The target was a glycoside hydrolase family protein from Aeromonas.

Target sequence: MTIDEMIRFEEGSKLSLYRCSENFWTIGIGYLVTRENCTRERAIKILDSKMGRSTGGSITHQEESMLFGVSMAEVTQGIKQGSFGGVYERLDKNRQMALVNMTYQLGVGGVSKFKKFIAALDRKDWVEASKQGFDSLWARQTPNRARRVMAIIKTGTLDSYK

Starting minibinder sequence: MSLKELIDEAERIAKEKGEDMDLEDEMDLIYIYGLILMGKYYLGMGKYEKAKKRFRKAYELAMKRRESRKIFRELAEIFREINEILSR

Modelled complex:
């Protein structure tokens, strides 16, 4: 399983503007259009600016793929520049994928608040890291995703996505 | 060429050359692919300078990765296409 396949599985594909679980204007494969609490009409204007055309609040599959590339670049750079970049770089590939998955959903700022989780990862205390990930609003709001991602953290395998 | 086809080709090259494809490779390929699509998008709109900017960034990232990764060296066909567009 590639990171592309994993994120597409978790985020789905929606070609029209929608509100994500955090109530932010979103489109495509979890692409954050704006955090601004605004009308759909204002969100369309923001989307139009990003796309360089009058979208009417909808994009094509090709535009979705384009925005997905941008999202992945932002996640990668954000992790490396953020407070847990060093921990991330020292992880194995599968646990790195777990952090990318979490960061795609929560943002770098959101994941950085998981202080005990990050500290456990830094010690390679996989059981404690999984426990700390489950002890969260995130795990309560998206229990199936948390279960899949924390299984990677605990075991170092992608078996939870098979 | 789709993103899936690009990633599958990169995995084939990795296997053939004895180089393990890591997460940075996958994420950089996704980004490069997105930049190429963005460049083509702007080109179709007649926004040549915006298109060129995206193609140049894709090229620069790919060239940087070629320094250490056989996967990126062997994907020369995608770089040749980018370079042809940039020379127009």
């Amino acid at each position: 399983m590639t990171i592309d396949e994993m994120i597409r599985f978790e985020e789905g594909s929606k070609l029209s503007l929608y509100r994500c679980s955090e109530n932010f204007w979103t489109i495509g494969i979890g692409y954050l259009v704006t955090r601004e609490n605004c009308t759909r009409e204002r969100a369309i204007k923001i989307l139009d600016s990003k796309m360089g055309r009058s979208t009417g609040g909808s994009i094509t599959h090709q535009e979705e793929s384009m925005l997905f590339g941008v999202s992945m670049a932002e996640v990668t750079q954000g992790i490396k520049q953020g407070s847990f970049g060093g921990v991330y770089e020292r992880l194995d590939k599968n646990r790195q994928m777990a952090l990318v998955n979490m960061t795609y959903q929560l943002g770098v700022g959101g994941v950085s608040k998981f202080k005990k989780f990050i500290a456990a990862l830094d010690r390679k205390d996989w059981v404690e890291a999984s426990k700390q990930g489950f002890d969260s609003l995130w795990a309560r709001q998206t229990p199936n995703r948390a279960r899949r991602v924390m299984a990677i953290i605990k075991t170092g395998t992608l078996d939870s996505y098979k | 060429m789709s993103l899936k086809e690009l990633i599958d080709e990169a995995e084939r090259i990795a296997k053939e050359k004895g180089e393990d494809m890591d997460l940075e490779d996958e994420m950089d390929l996704i980004y490069i692919y997105g930049l190429i699509l963005m460049g083509k998008y702007y080109l179709g709109m007649g926004k040549y300078e915006k298109a060129k900017k995206r193609f140049r960034k894709a090229y620069e990232l790919a060239m940087k990765r070629r320094e250490s990764r056989k996967i990126f060296r062997e994907l020369a066909e995608i770089f040749r296409e980018i370079n042809e567009i940039l020379s127009r």

All structures and outcomes below are computed predictions, and none was measured experimentally.

## Variant 1

G34Q+M45Y altered two positions in binder helix 2 that only grazed the target, G34 at M66 and M45 at G52. The variant was predicted to fall far below the starting design, which remained the reference. Q34 packed against target S65 and G69, Y45 found no stable partner, and binder I30 lost target F68 and M72. A side chain at position 34 may have wedged the helices apart.

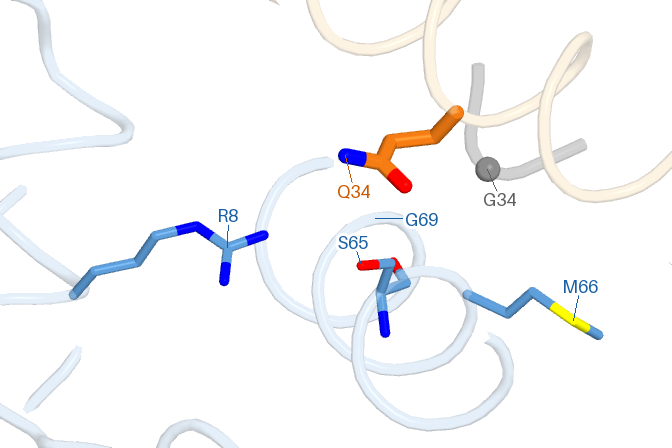
G34Q near target S65, M66 and G69, with the old side chain gray, the new one orange and target residues blue. Here and below, any dashes link polar atoms that lie close in one sampled model; the text counts only contacts that most of the models share.

## Variant 2

E26T+M27W replaced neighbors in helix 2. E26 had touched target T2, hydrogen-bonded to the I3 backbone and formed a salt bridge with K93, while M27 lay against M72, T76 and V100. The changes left the predicted hold on the target much looser, with no reliable binding pose. Threonine may have been too short, or tryptophan too bulky.

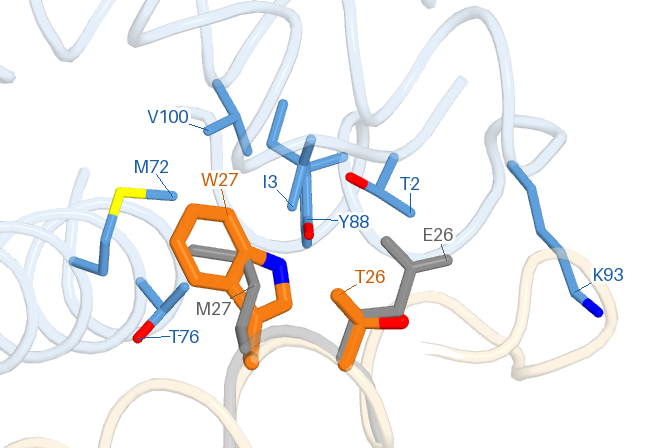
E26T+M27W with target I3, M72, T76, K93 and V100.

## Variant 3

Y42L changed a helix 2 residue that just brushed target K50. For predicted binding it was beneficial, and the variant became the reference. L42 made no lasting target contact. Binder Y31 gained target G69, while binder L37 and Y41 shed some contacts, so the effect was probably indirect.

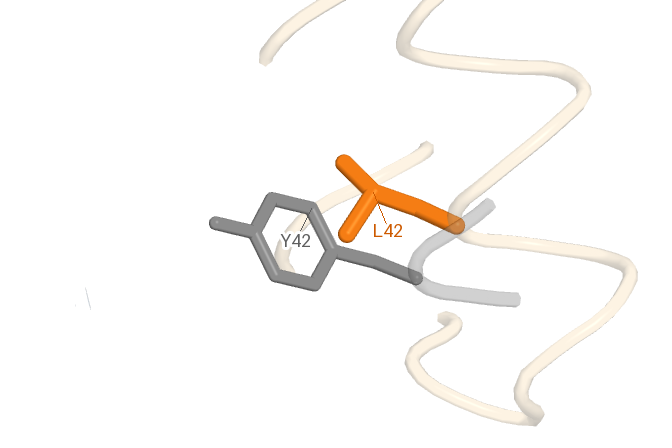
Y42L, with the old binder overlaid on the new pose and no target residue near enough to draw.

## Variant 4

L23Y enlarged a helix 2 residue that rested on target I3, Q96 and M97. It was predicted to underperform the reference by a wide margin. Y23 kept those partners, added K93 and hydrogen-bonded to Y88, but binder M21 and E26 lost their bonds to target K93. The larger ring may have displaced its neighbors.

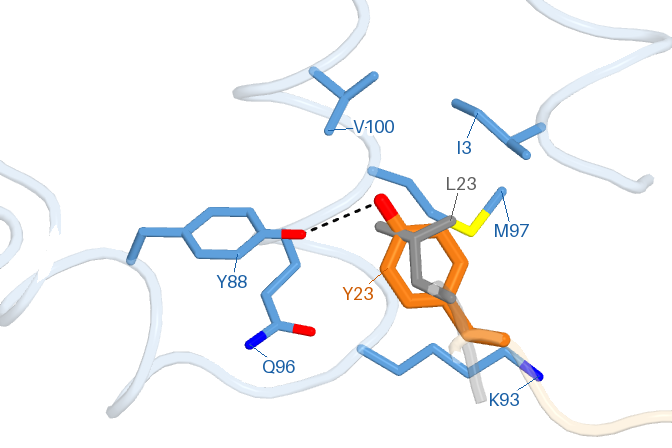
L23Y among target I3, Y88, K93, Q96 and M97.

## Variant 5

L37K+R54F changed L37 in helix 2, which touched target Q62, and R54 in helix 3, which touched M66. The modelled hold stayed about as it was, and the reference was kept. Each new residue retained the old partner, suggesting that these positions tolerated quite different chemistry.

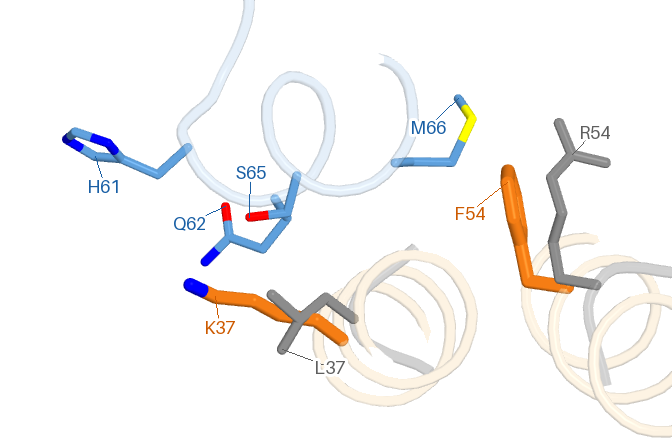
L37K+R54F beside target Q62 and M66.

## Variant 6

L23V+K47P shortened the residue lying on target I3, Q96 and M97 and replaced a loop lysine with no persistent target contact. The pair was favorable for predicted binding, and both changes were carried forward. V23 packed against target K93, and P47 also lacked a partner. Binder K17 gained a salt bridge to target D4, and binder E26 packed against I3. A smaller residue at 23 may have allowed closer seating, although the proline could also have contributed.

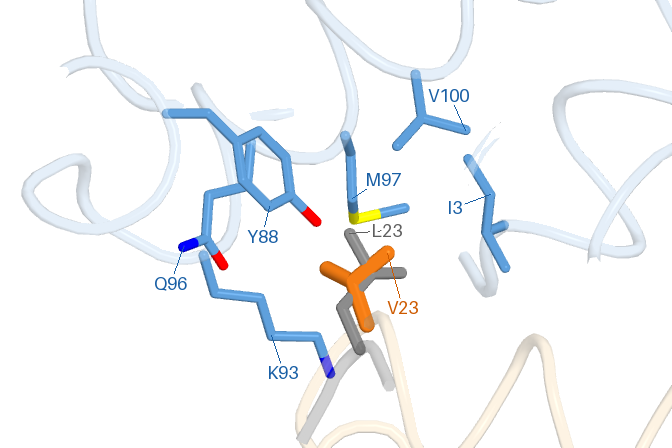
L23V with target I3, K93, Q96 and M97.

## Variant 7

E26Q+L37Q placed two glutamines in helix 2. E26 had engaged target I3 and K93, and L37 had touched Q62. The variant was predicted to outperform the reference and replaced it. Q26 gave up the K93 salt bridge but kept the hydrogen bond to the I3 backbone and added packing on T2. Q37 reached both Q62 and S65, and the salt bridge from binder K17 moved from target D4 to E5. The charge at 26 thus appeared dispensable, though neither change could be credited alone.

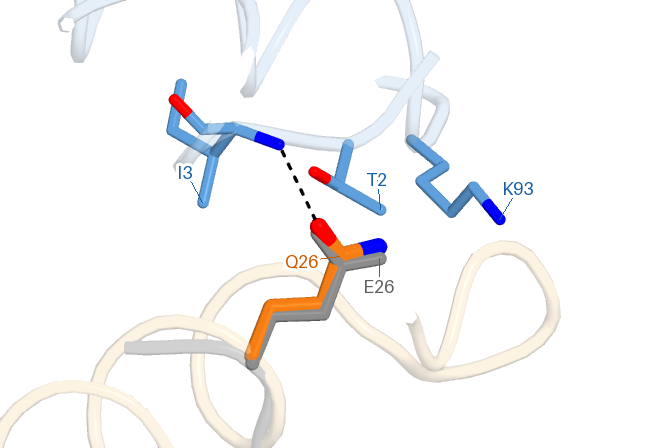
E26Q with target T2, I3 and K93.

## Variant 8

D8E+E24D exchanged acidic residues. D8 in helix 1 had no regular target contact, and E24 in helix 2 sat near the like-charged target E89. The expected hold was essentially unchanged, and the reference stood. E8 gained no partner. D24 formed a salt bridge with target K80 and a hydrogen bond with Y88, but remained near E89.

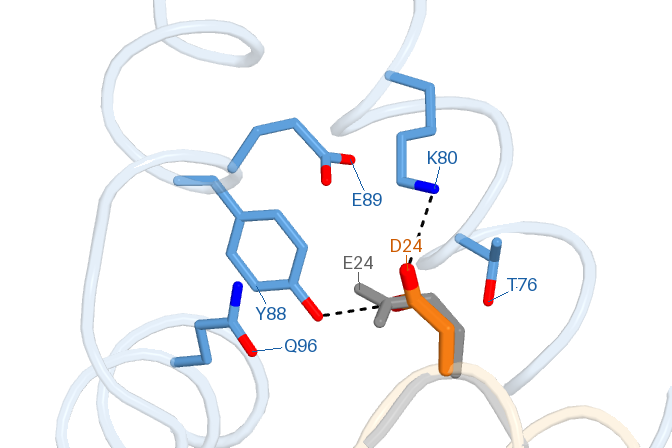
E24D with target K80, Y88 and E89.

## Variant 9

E24D+K57R combined the same change near target E89 with one in helix 3, where K57 had no stable partner. For predicted binding the pair was neutral, and it was not retained. R57 likewise found no partner. D24 again bonded to K80 and Y88, now without the close approach to E89, so relieving that repulsion apparently mattered little.

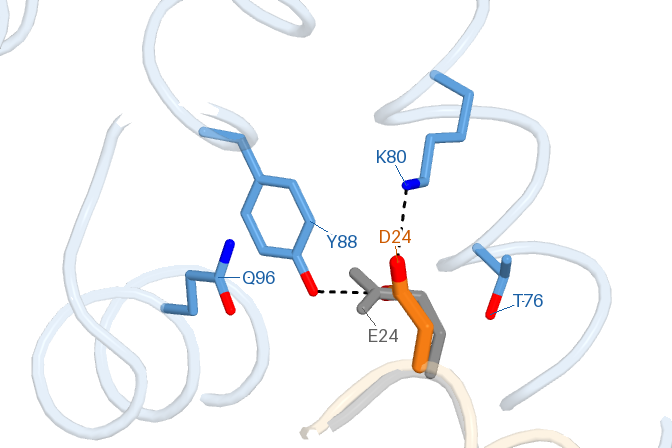
E24D with target T76, K80 and Y88.

## Variant 10

Q26L+Y33F removed two polar groups from helix 2. Q26 had packed on target T2 and I3 and bonded to the I3 backbone, while Y33 touched S65. The variant was predicted to perform far worse than the reference. Both positions kept their packing, but leucine could not make the hydrogen bond. Binder K17 and E19 also lost target E5 and M1, respectively. The target's N-terminus may have lost an anchor, although Y33F was not tested separately.

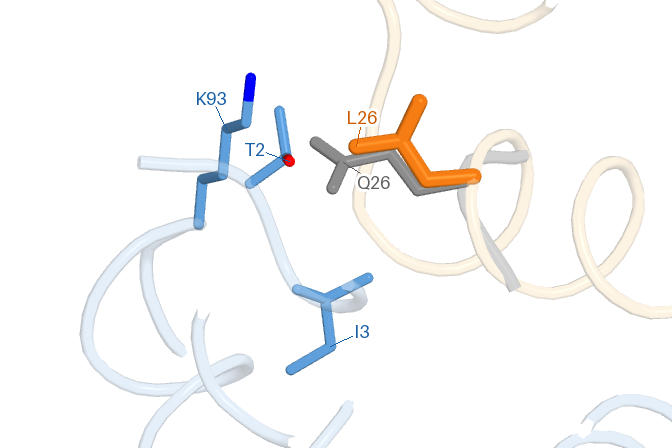
Q26L with target T2, I3 and K93.

## Variant 11

M27W+G34L added bulk to helix 2, where M27 contacted target M72, V75, T76 and V100, and G34 skimmed S65 and M66. The computed hold became far weaker, and no dependable pose emerged. Each position had now been enlarged twice with large losses, suggesting crowding, but never in isolation.

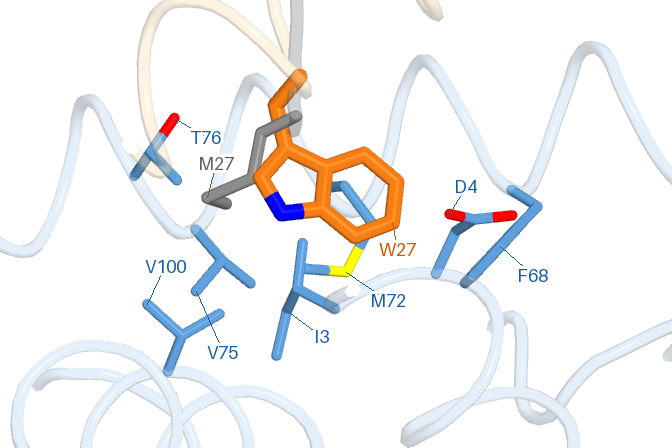
M27W with target M72, V75, T76 and V100.

## Variant 12

E24D alone shortened the acidic side chain near target E89. Its effect on predicted binding was neutral, and the reference was retained. D24 hydrogen-bonded to target Y88 and stayed close to E89, while binder Y31 lost target V70. The extra bond may have done little more than replace one to water.

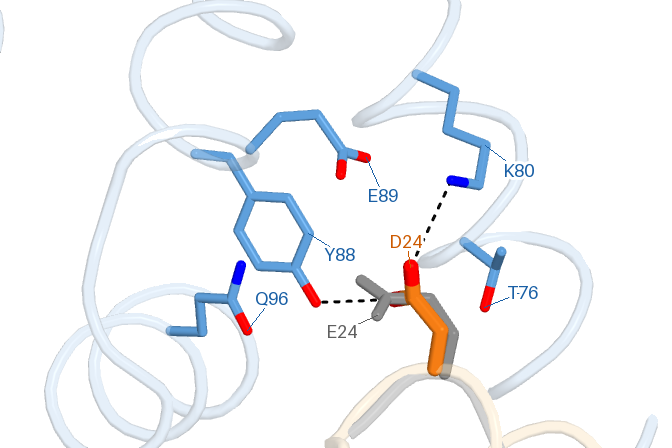
E24D near target Y88 and E89.

## Variant 13

M27S+Y31F trimmed two helix 2 residues. M27 had touched target M72, V75, T76 and V100, and Y31 lay over G69, V70 and A73. The variant was predicted to roughly match the reference and was not adopted. F31 preserved the ring's contacts, whereas S27 retained only M72. Unless the changes offset each other, neither the methionine's reach nor the tyrosine hydroxyl was essential.

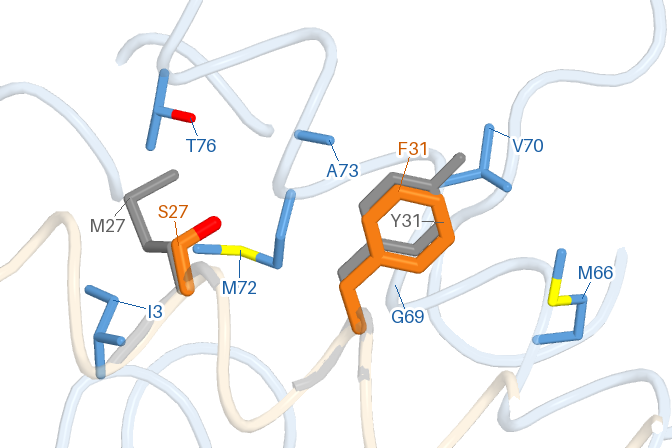
M27S+Y31F with target G69, V70, M72, A73 and T76.

## Variant 14

I30K put a charge in helix 2 where isoleucine had packed against target D4, F68 and M72. It left the predicted hold much looser. K30 kept those partners and added a salt bridge to D4, but binder M27 lost target V75 and binder Y33 lost S65. The salt bridge probably failed to repay the cost of burying a charge beside nonpolar F68 and M72.

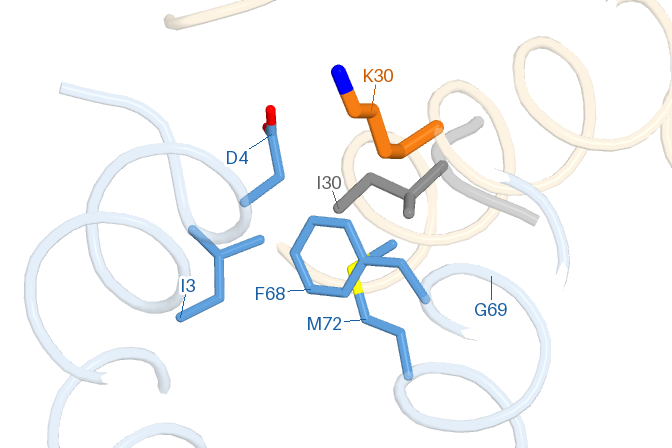
I30K with target D4, F68 and M72.

## Variant 15

Q26D+I30F changed the helix 2 residues bonded to the target I3 backbone and packed against D4, F68 and M72, respectively. For predicted binding the pair was strongly detrimental, and no credible pose was obtained. Aspartate may have fallen short of I3 or been repelled by D4, and phenylalanine may have been too large.

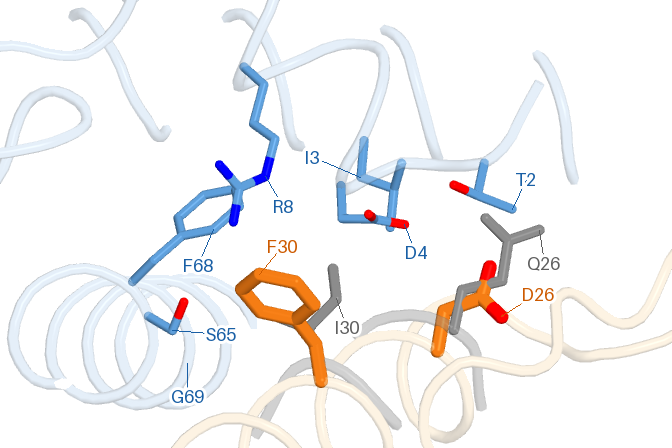
Q26D+I30F with target T2, I3, D4 and F68.

## Variant 16

Q26H+I30V altered the same two positions, which faced target T2 and I3 and the D4, F68 and M72 patch. The variant was predicted to trail the reference badly. H26 hydrogen-bonded to D4 instead of the I3 backbone, V30 no longer reached M72, and binder E19 lost its packing on target M1 and T2. Both side chains plausibly needed their previous reach.

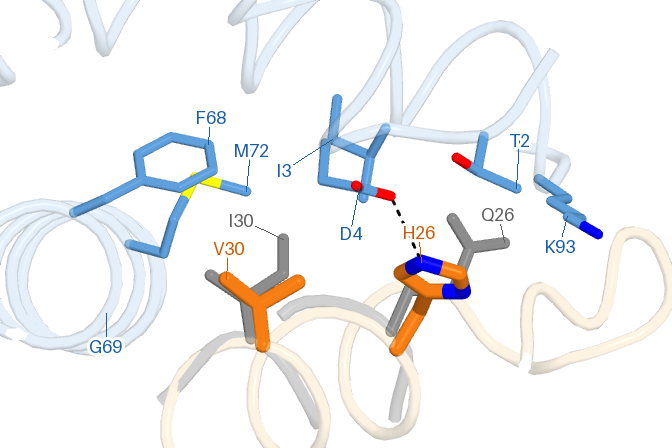
Q26H+I30V with target T2, I3, D4, F68 and M72.

## Variant 17

E19Y+Q26N changed two residues facing the target's N-terminus. E19, in a loop, had packed on target M1 and T2, hydrogen-bonded to the M1 backbone and, through its own backbone, to K93, and sat near the like-charged E5. Q26 had bonded to the I3 backbone. The expected hold became looser. Y19 kept the packing and hydrogen-bonded to E5, but lost both earlier bonds. N26 scarcely reached T2 and I3, suggesting that this amide was too short.

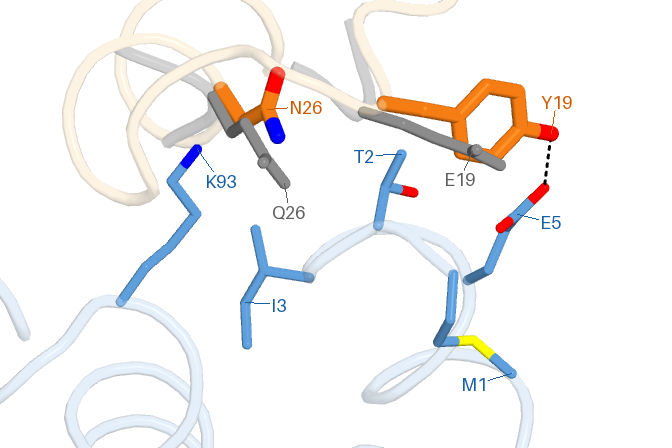
E19Y+Q26N with target M1, T2, I3 and E5.

## Final design and target preferences

The best design was variant 7, which carried L23V, E26Q, L37Q, Y42L and K47P. It was predicted to bind far better than the starting design, with a confidently modelled interface.

Final sequence: MSLKELIDEAERIAKEKGEDMDVEDQMDLIYIYGLIQMGKYLLGMGPYEKAKKRFRKAYELAMKRRESRKIFRELAEIFREINEILSR

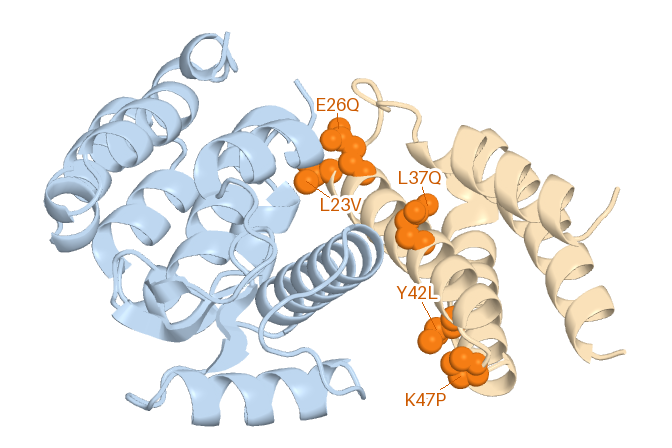
The final complex, with the target pale blue, the binder pale orange and side chains that differ from the start shown as orange spheres.

The predictions favored an interface carried by binder helix 2, with the preceding loop (K17, E19 and M21) engaging target E5, M1 and K93. Binder position 26 appeared to need a long polar side chain, such as glutamine, that could hydrogen-bond to the target I3 backbone. Position 30 favored a medium nonpolar residue, isoleucine, against target F68 and M72. A compact residue suited position 23, and either aromatic tested at 31 covered target G69, V70 and A73. Farther along, binder Y33, L35, Q37, M38 and Y41 lined the target surface from T60 to M66, with position 37 accepting varied chemistry.

The predictions argued against tyrosine at 23 and lysine at 30. On the evidence of paired changes, they also disfavored tryptophan at 27, bulk in place of G34 and losing the backbone hydrogen bond at 26. Extra polar bonds at 24 brought no predicted gain, and those at 23 and 30 did not make up for an apparently poorer fit.